User: What chemical problem does this site on a phage-type transcriptional regulator pose for a minibinder?

Target sequence: MDARKKWIPFLGVQVKQRLIELNMTQRELAKKIGVNENYLSAILNGRRTGKKYKSSIYQLLNIEYSEDD

Starting binder, 92 residues: SEAERGIRQAELYVRVATRTFELLVERKKGGPSPRAEELIREIEGNLKELRELAAEFKRLAKRDPEKGREILEKVRELKNIIAYRLELLDKQ

Predicted starting complex, target first:
């Protein structure tokens, strides 16, 4: 009903902030970790878990691990 | 401990959301659209509430764990709302 309450995992928030800070696009990140851009988008928005790629994302972007909801 | 982890998580949410918001507002200086102005006001209110919830959780997390868990759930729900609105603002 209220689109403003759409769930997004904390990893998605962390990545978006780091991309802004690094002036890096989501497309560039997808290339660096070796995935399709749409698949990365799905991970960041919580549509896919992306377990295989999470450590690469944390390491590449140097972001702090936090267990998500 | 669970309380300490929850406190760190809540504080991290506040830092990340605040930093992202400030970057996006800076990018809109000089003429945000009416929709962007509305989102900025909404996010400001959401961040104020998030800070208040995080502070309340820090006061209560060890002393009253059941109430603390309720507050942390509200923090997590508000994090989702803020994240969504930040995405909308980014697209303005």

Expert: The site spans helix and loop, mixing aromatic and aliphatic side chains with charged ones. A binder has to cover the greasy patches without burying unpaired charges. All structures and outcomes here are computed by a model, and none is measured experimentally.

User: What does the first round's swap, Y84R in binder helix 3, do?

Expert: It is predicted to bind far worse. Y84 has no steady target contact, yet with arginine the model cannot place the binder reliably. Repulsion from the target's nearby R4, K5 and K6 is one possibility.

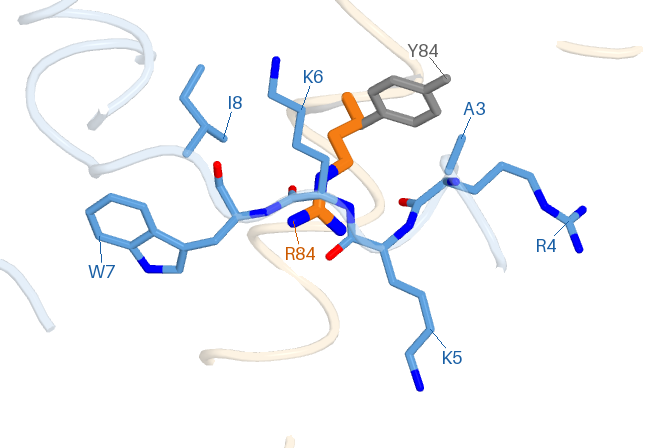
Y84R overlaid on the earlier pose near target residues A3 to I8, with the old side chain gray, the new orange and the target blue. Only one of the repeated predictions is pictured each time, with dashes for its possible hydrogen bonds; the text counts only contacts that most of the models share.

User: And R27P, in helix 1?

Expert: This is predicted to weaken binding greatly. Binder R27 rests against target I20, and the variant has no dependable pose. Proline lacks arginine's reach and probably disrupts the helix.

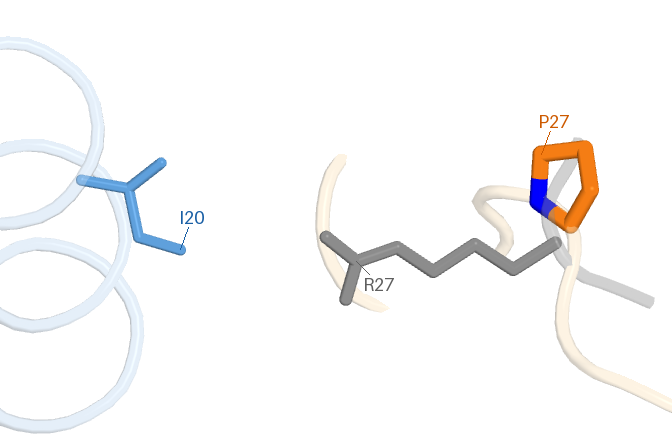
R27P beside target I20.

User: What about R15D with N80W?

Expert: The pair is far inferior by the score. Binder R15 grazes target E64, and binder N80 brushes target R4, K6, W7 and I8. Afterwards the placement is uncertain. Charge repulsion or tryptophan's bulk could each contribute.

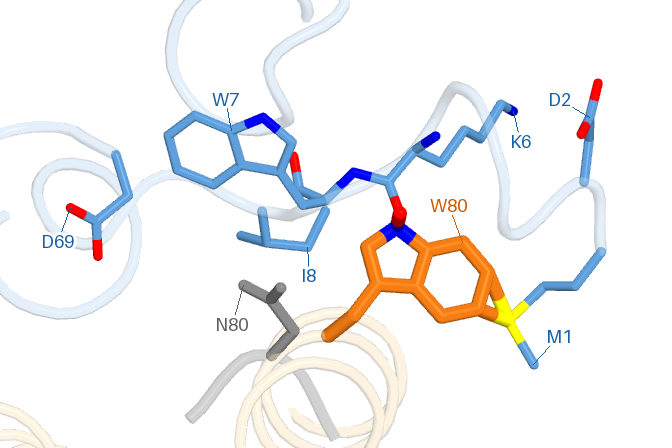
N80W with target M1, D2, K6, W7, I8 and D69.

User: L23R together with R27T?

Expert: They are predicted to bind worse, with no trustworthy pose. Binder L23 lies against target I20 and E21, and binder R27 also meets I20. Adding charge at one position and shortening the other may leave that isoleucine poorly covered.

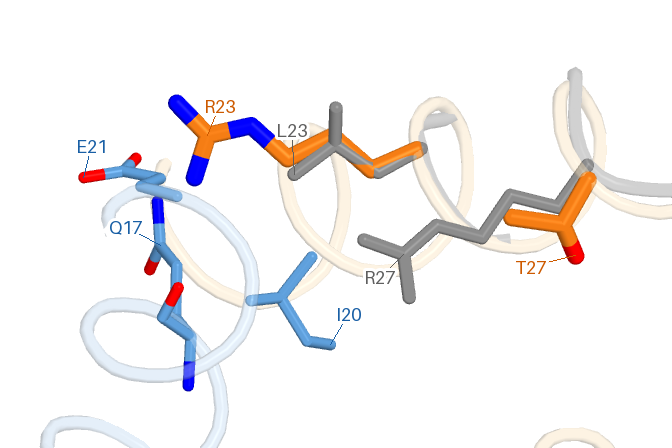
L23R and R27T on the earlier pose, near target Q17, I20 and E21.

User: How does R15M fare?

Expert: It is predicted to destabilize the complex severely, leaving the docking unresolved. Although binder R15 only skims target E64, its positive charge may matter, since both methionine and the earlier aspartate remove it.

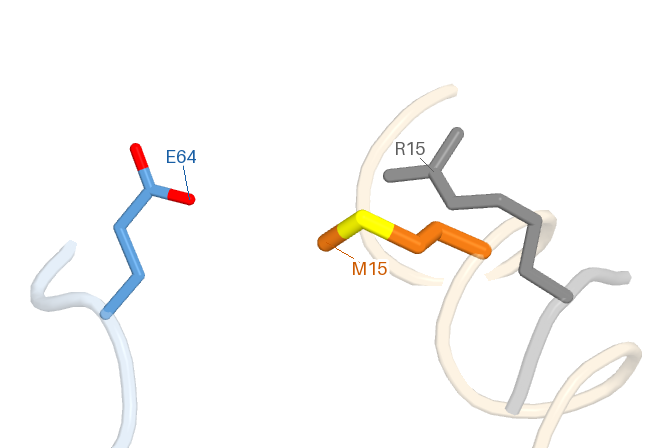
R15M near target E64.

User: Next, V16P and R19N?

Expert: Predicted binding is much weaker, and no reliable arrangement emerges. Binder V16 nestles against target F10, V13 and Q17, while binder R19 lies along Q17 and forms a salt bridge with target E21. Proline likely distorts the helix and asparagine cannot supply the charge, but this round does not separate them.

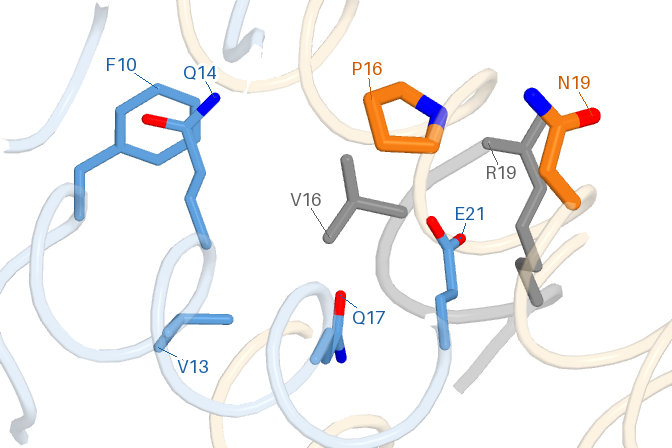
V16P and R19N with target F10, V13, Q14, Q17 and E21.

User: What happens with K79W in helix 3?

Expert: By the score, it is inferior. Binder K79 donates a hydrogen bond to the backbone of target I8. The tryptophan variant's pose is doubtful, perhaps because a rigid ring cannot stand in for a long, flexible amine.

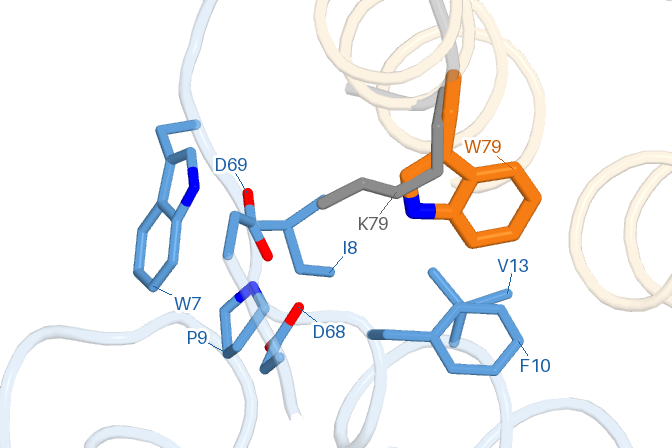
K79W on the earlier pose, with target W7 to F10, V13, D68 and D69.

User: And Y84M?

Expert: It is predicted to bind much worse, again without a credible pose. Methionine is neutral, so repulsion cannot explain both swaps at this position. The binder's tyrosine ring may matter in itself, though its contacts here do not show why.

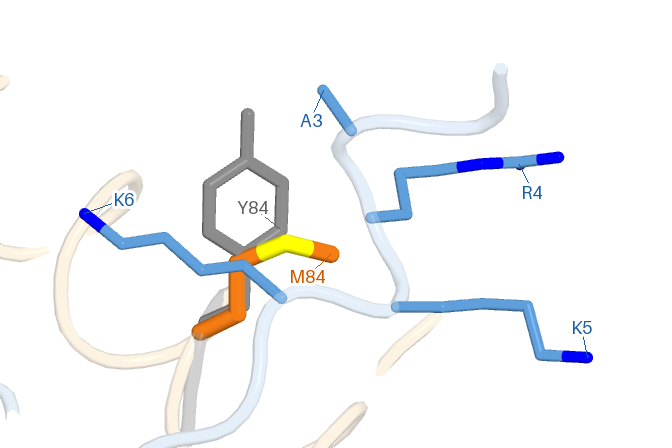
Y84M on the earlier pose, near target A3, R4, K5 and K6.

User: What about D64N, in a binder loop?

Expert: It is predicted to strengthen binding greatly and becomes the working design. Neither side chain has a steady target contact, but the pose shifts. Binder V16 trades target Q17 for Q14, binder T20 settles against target V13 and K16, and binder L12 leaves target F10. How removing a distant charge produces this is unclear.

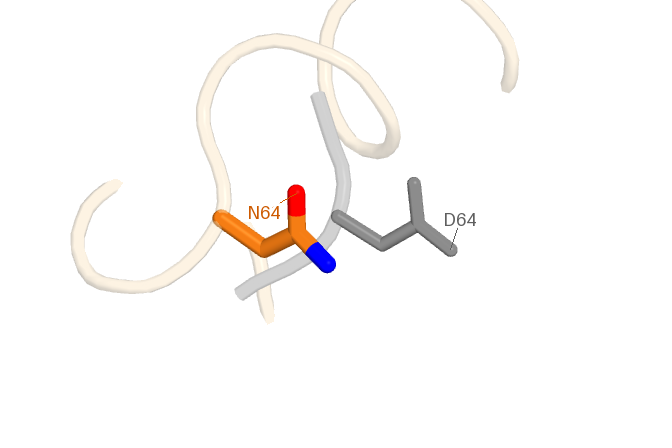
D64N, with no target residue close enough to draw.

User: E44K, in helix 2?

Expert: That is far inferior to the working design by the score. This position also lacks a steady contact before or after, and the pose moves again. Binder V16 leaves target F10, V13 and Q14 for Q17, while binder L12 regains F10 and binder R5 meets target E67. Losing the valine's hydrophobic seat may be the cost.

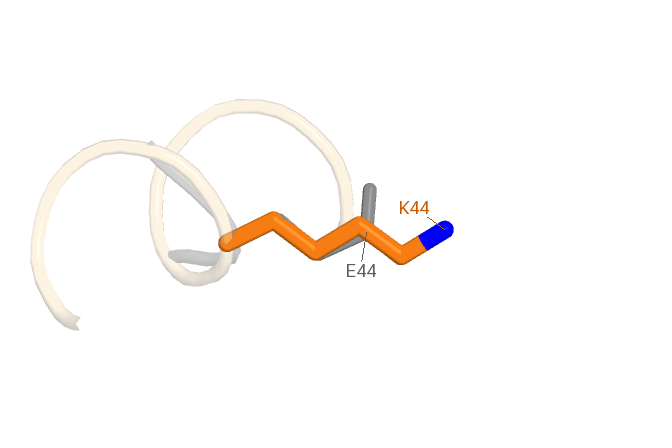
E44K with the old binder laid onto the new pose, and no target residue near enough to draw.

User: And A17V, in helix 1?

Expert: It is predicted to bind better and is carried forward. Binder A17 brushes target F10, whereas valine lightly touches both F10 and V13, and binder L12 returns to F10. The extra methyl groups plausibly fill out this hydrophobic patch.

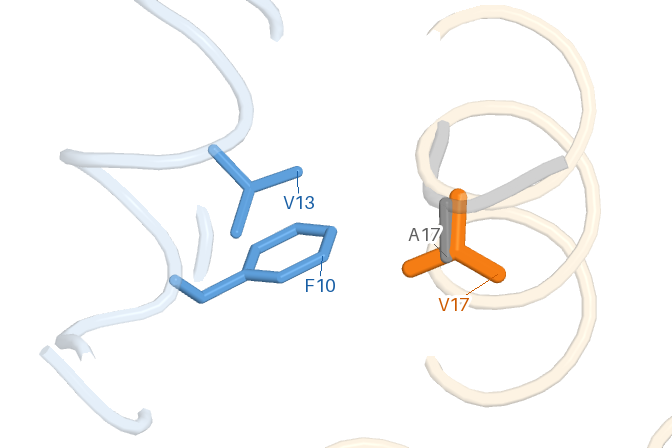
A17V beside target F10 and V13.

User: What do E52K and E87Y do together?

Expert: They are predicted to stabilize the complex, so both join the working design. Binder position 52 makes no steady contact either way. Binder E87 gives up a salt bridge to target K16, and the tyrosine leans on target I8. Target K16 also loses binder T20 and now lies near the like-charged binder R27. The new hydrophobic contact may outweigh these costs, but neither swap is tested alone.

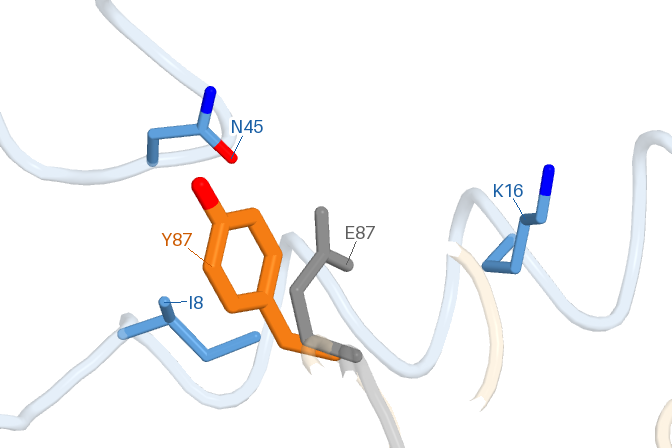
E87Y with target I8, K16 and N45.

User: L12Y, in helix 1?

Expert: Predicted binding is about the same, so leucine stays. Binder L12 touches target F10 and E64; tyrosine keeps F10, meets target Y65 and hydrogen-bonds to target Q14. Binder V17 closes on F10, but binder V16 loses target V13, and binder K79 loses the salt bridge it has by now with target D68. The gains and losses seem to cancel.

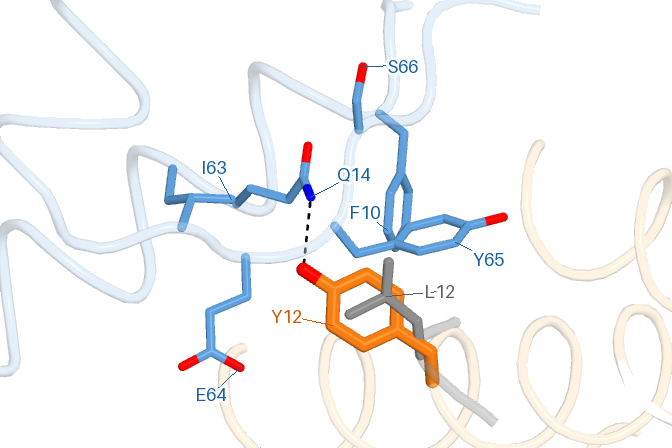
L12Y with target F10, Q14 and I63 to S66.

User: How about R19N with A83I?

Expert: The combination is predicted to weaken binding. Asparagine forfeits binder R19's salt bridge to target E21 and only grazes target Q17. Binder A83 skims target I8 and V13, whereas isoleucine presses on both and on F10. Meanwhile binder K79 loses target F10 and binder Y84 loses target W7, contacts the working design has acquired. Either swap could be responsible.

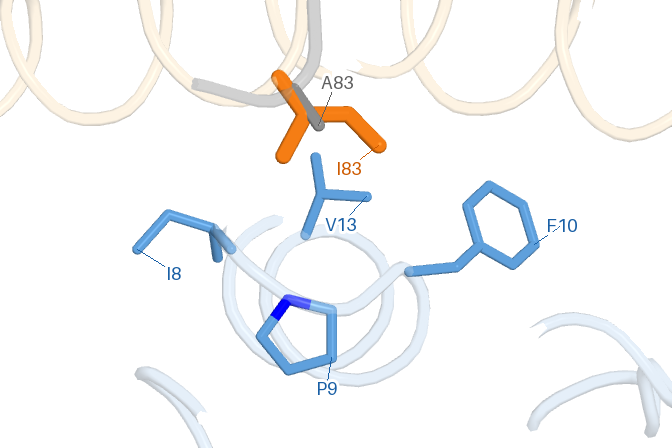
A83I against target I8, P9, F10 and V13.

User: And V17N?

Expert: It is predicted to destabilize the complex sharply, and the pose becomes uncertain. Binder V17 sits at the edge of target F10 and V13, where a polar amide would probably lack hydrogen-bond partners.

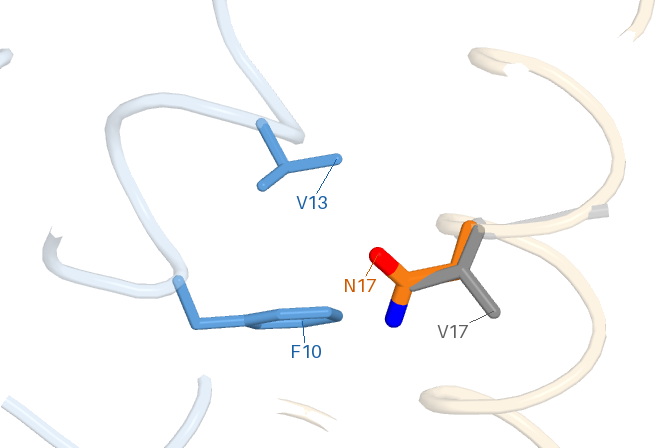
V17N on the earlier pose, beside target F10 and V13.

User: What does R19A do?

Expert: The variant is predicted to bind far worse, with no convincing placement. Alanine can neither span target Q17 nor pair with target E21. This single swap suggests that the binder's arginine matters, consistent with both rounds containing R19N.

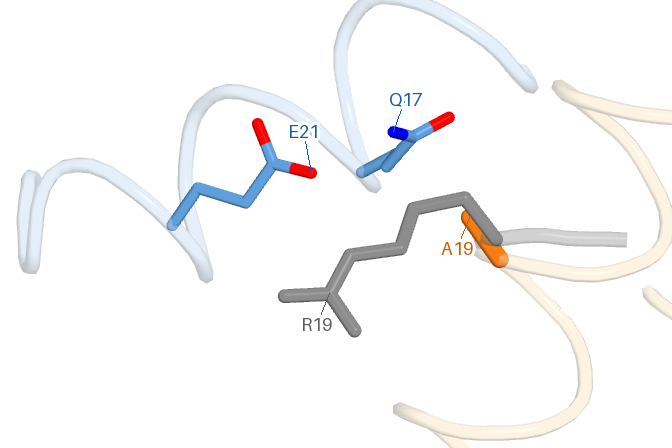
R19A near target Q17 and E21.

User: L23F?

Expert: By the score it is far inferior, and its docking is in doubt. Binder L23 fits among target Q17, I20 and E21. Phenylalanine is also hydrophobic, so shape is the likelier problem.

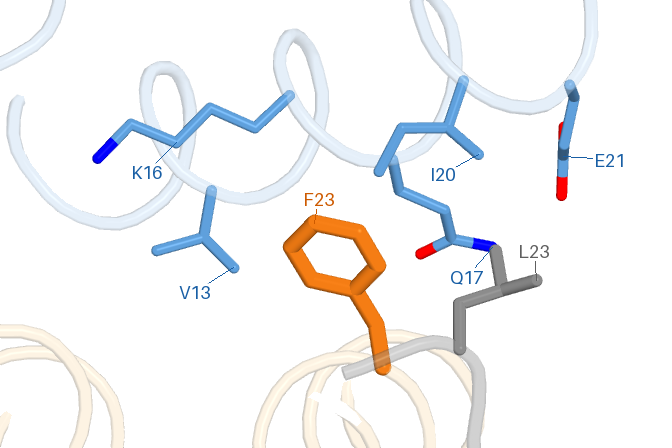
L23F with target V13, K16, Q17, I20 and E21.

User: And A83F?

Expert: It is predicted to bind worse. Where binder A83 just reaches target I8 and V13, the ring lies against I8, P9, F10 and V13. However, binder V16, K79 and Y84 lose target V13, F10 and W7, respectively. As with isoleucine, added bulk appears to displace neighboring contacts.

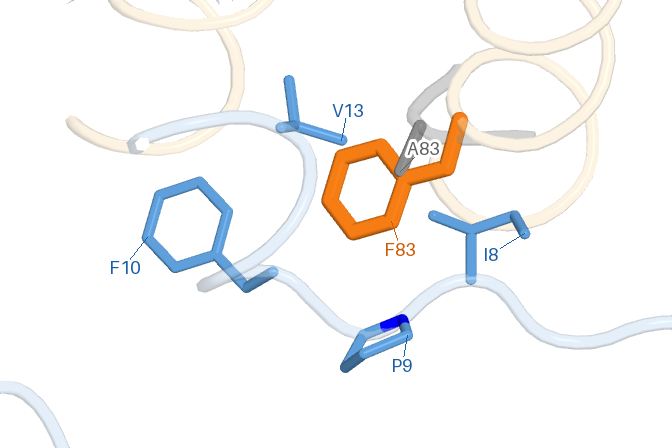
A83F against target I8, P9, F10 and V13.

User: What about K79N with Y87A?

Expert: A large weakening of binding is predicted, with no secure pose. Binder K79 lies on target F10 and pairs with target D68, while binder Y87 covers target I8. Both replacements probably fall short of these partners, though their shares are unknown.

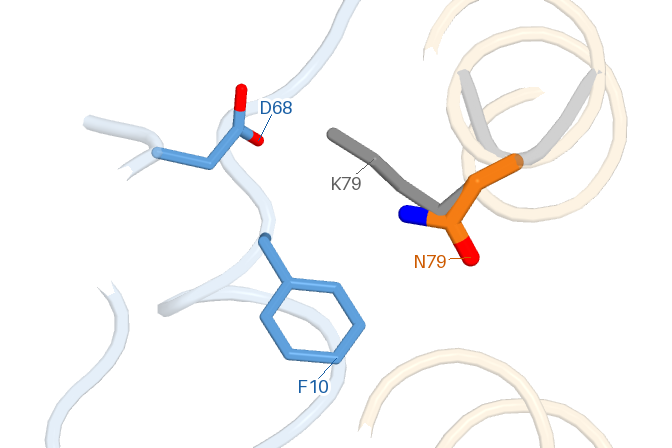
K79N on the earlier pose, near target F10 and D68.

User: Which design is best overall, and what does this target want?

Expert: The best carries A17V, E52K, D64N and E87Y. It is predicted to bind far better than the start, and the model is confident in its interface.

Final sequence: SEAERGIRQAELYVRVVTRTFELLVERKKGGPSPRAEELIREIEGNLKELRKLAAEFKRLAKRNPEKGREILEKVRELKNIIAYRLYLLDKQ

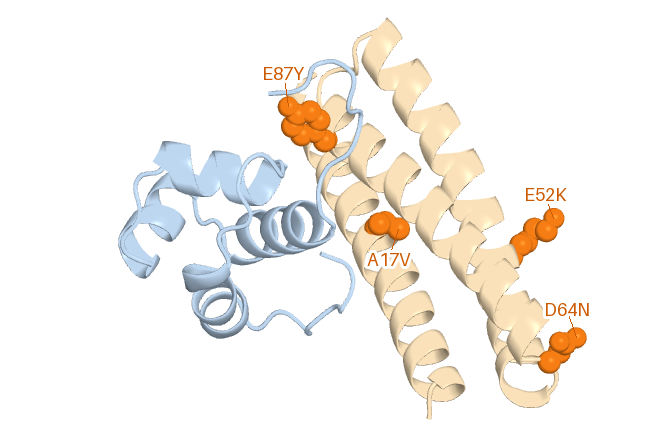
The final complex, with the target pale blue, the binder pale orange and side chains that differ from the start as orange spheres.

The predictions favor a close-fitting, largely nonpolar face on binder helix 1. Binder L12, Y13 and V16 cover target F10, binder V16 and T20 meet target V13, and valine suits binder position 17 beside them. Binder L23, L24 and R27 gather around target I20. From helix 3, binder N80 and Y84 rest on target W7, and binder Y87 on target I8.

Around this packing, they favor long, positive side chains facing the target's acids: binder R15 with E64, R19 with E21 and K79 with D68. Binder D90 pairs with target K16. Away from the interface, asparagine is preferred to aspartate at binder position 64, and glutamate to lysine at 44, for reasons the contacts leave open.

On the binder, the predictions argue against proline in helix 1, an amide at 17, phenylalanine at 23, bulk at 83, and giving up the tyrosine at 84 or the positive charges at 15, 19 and 79.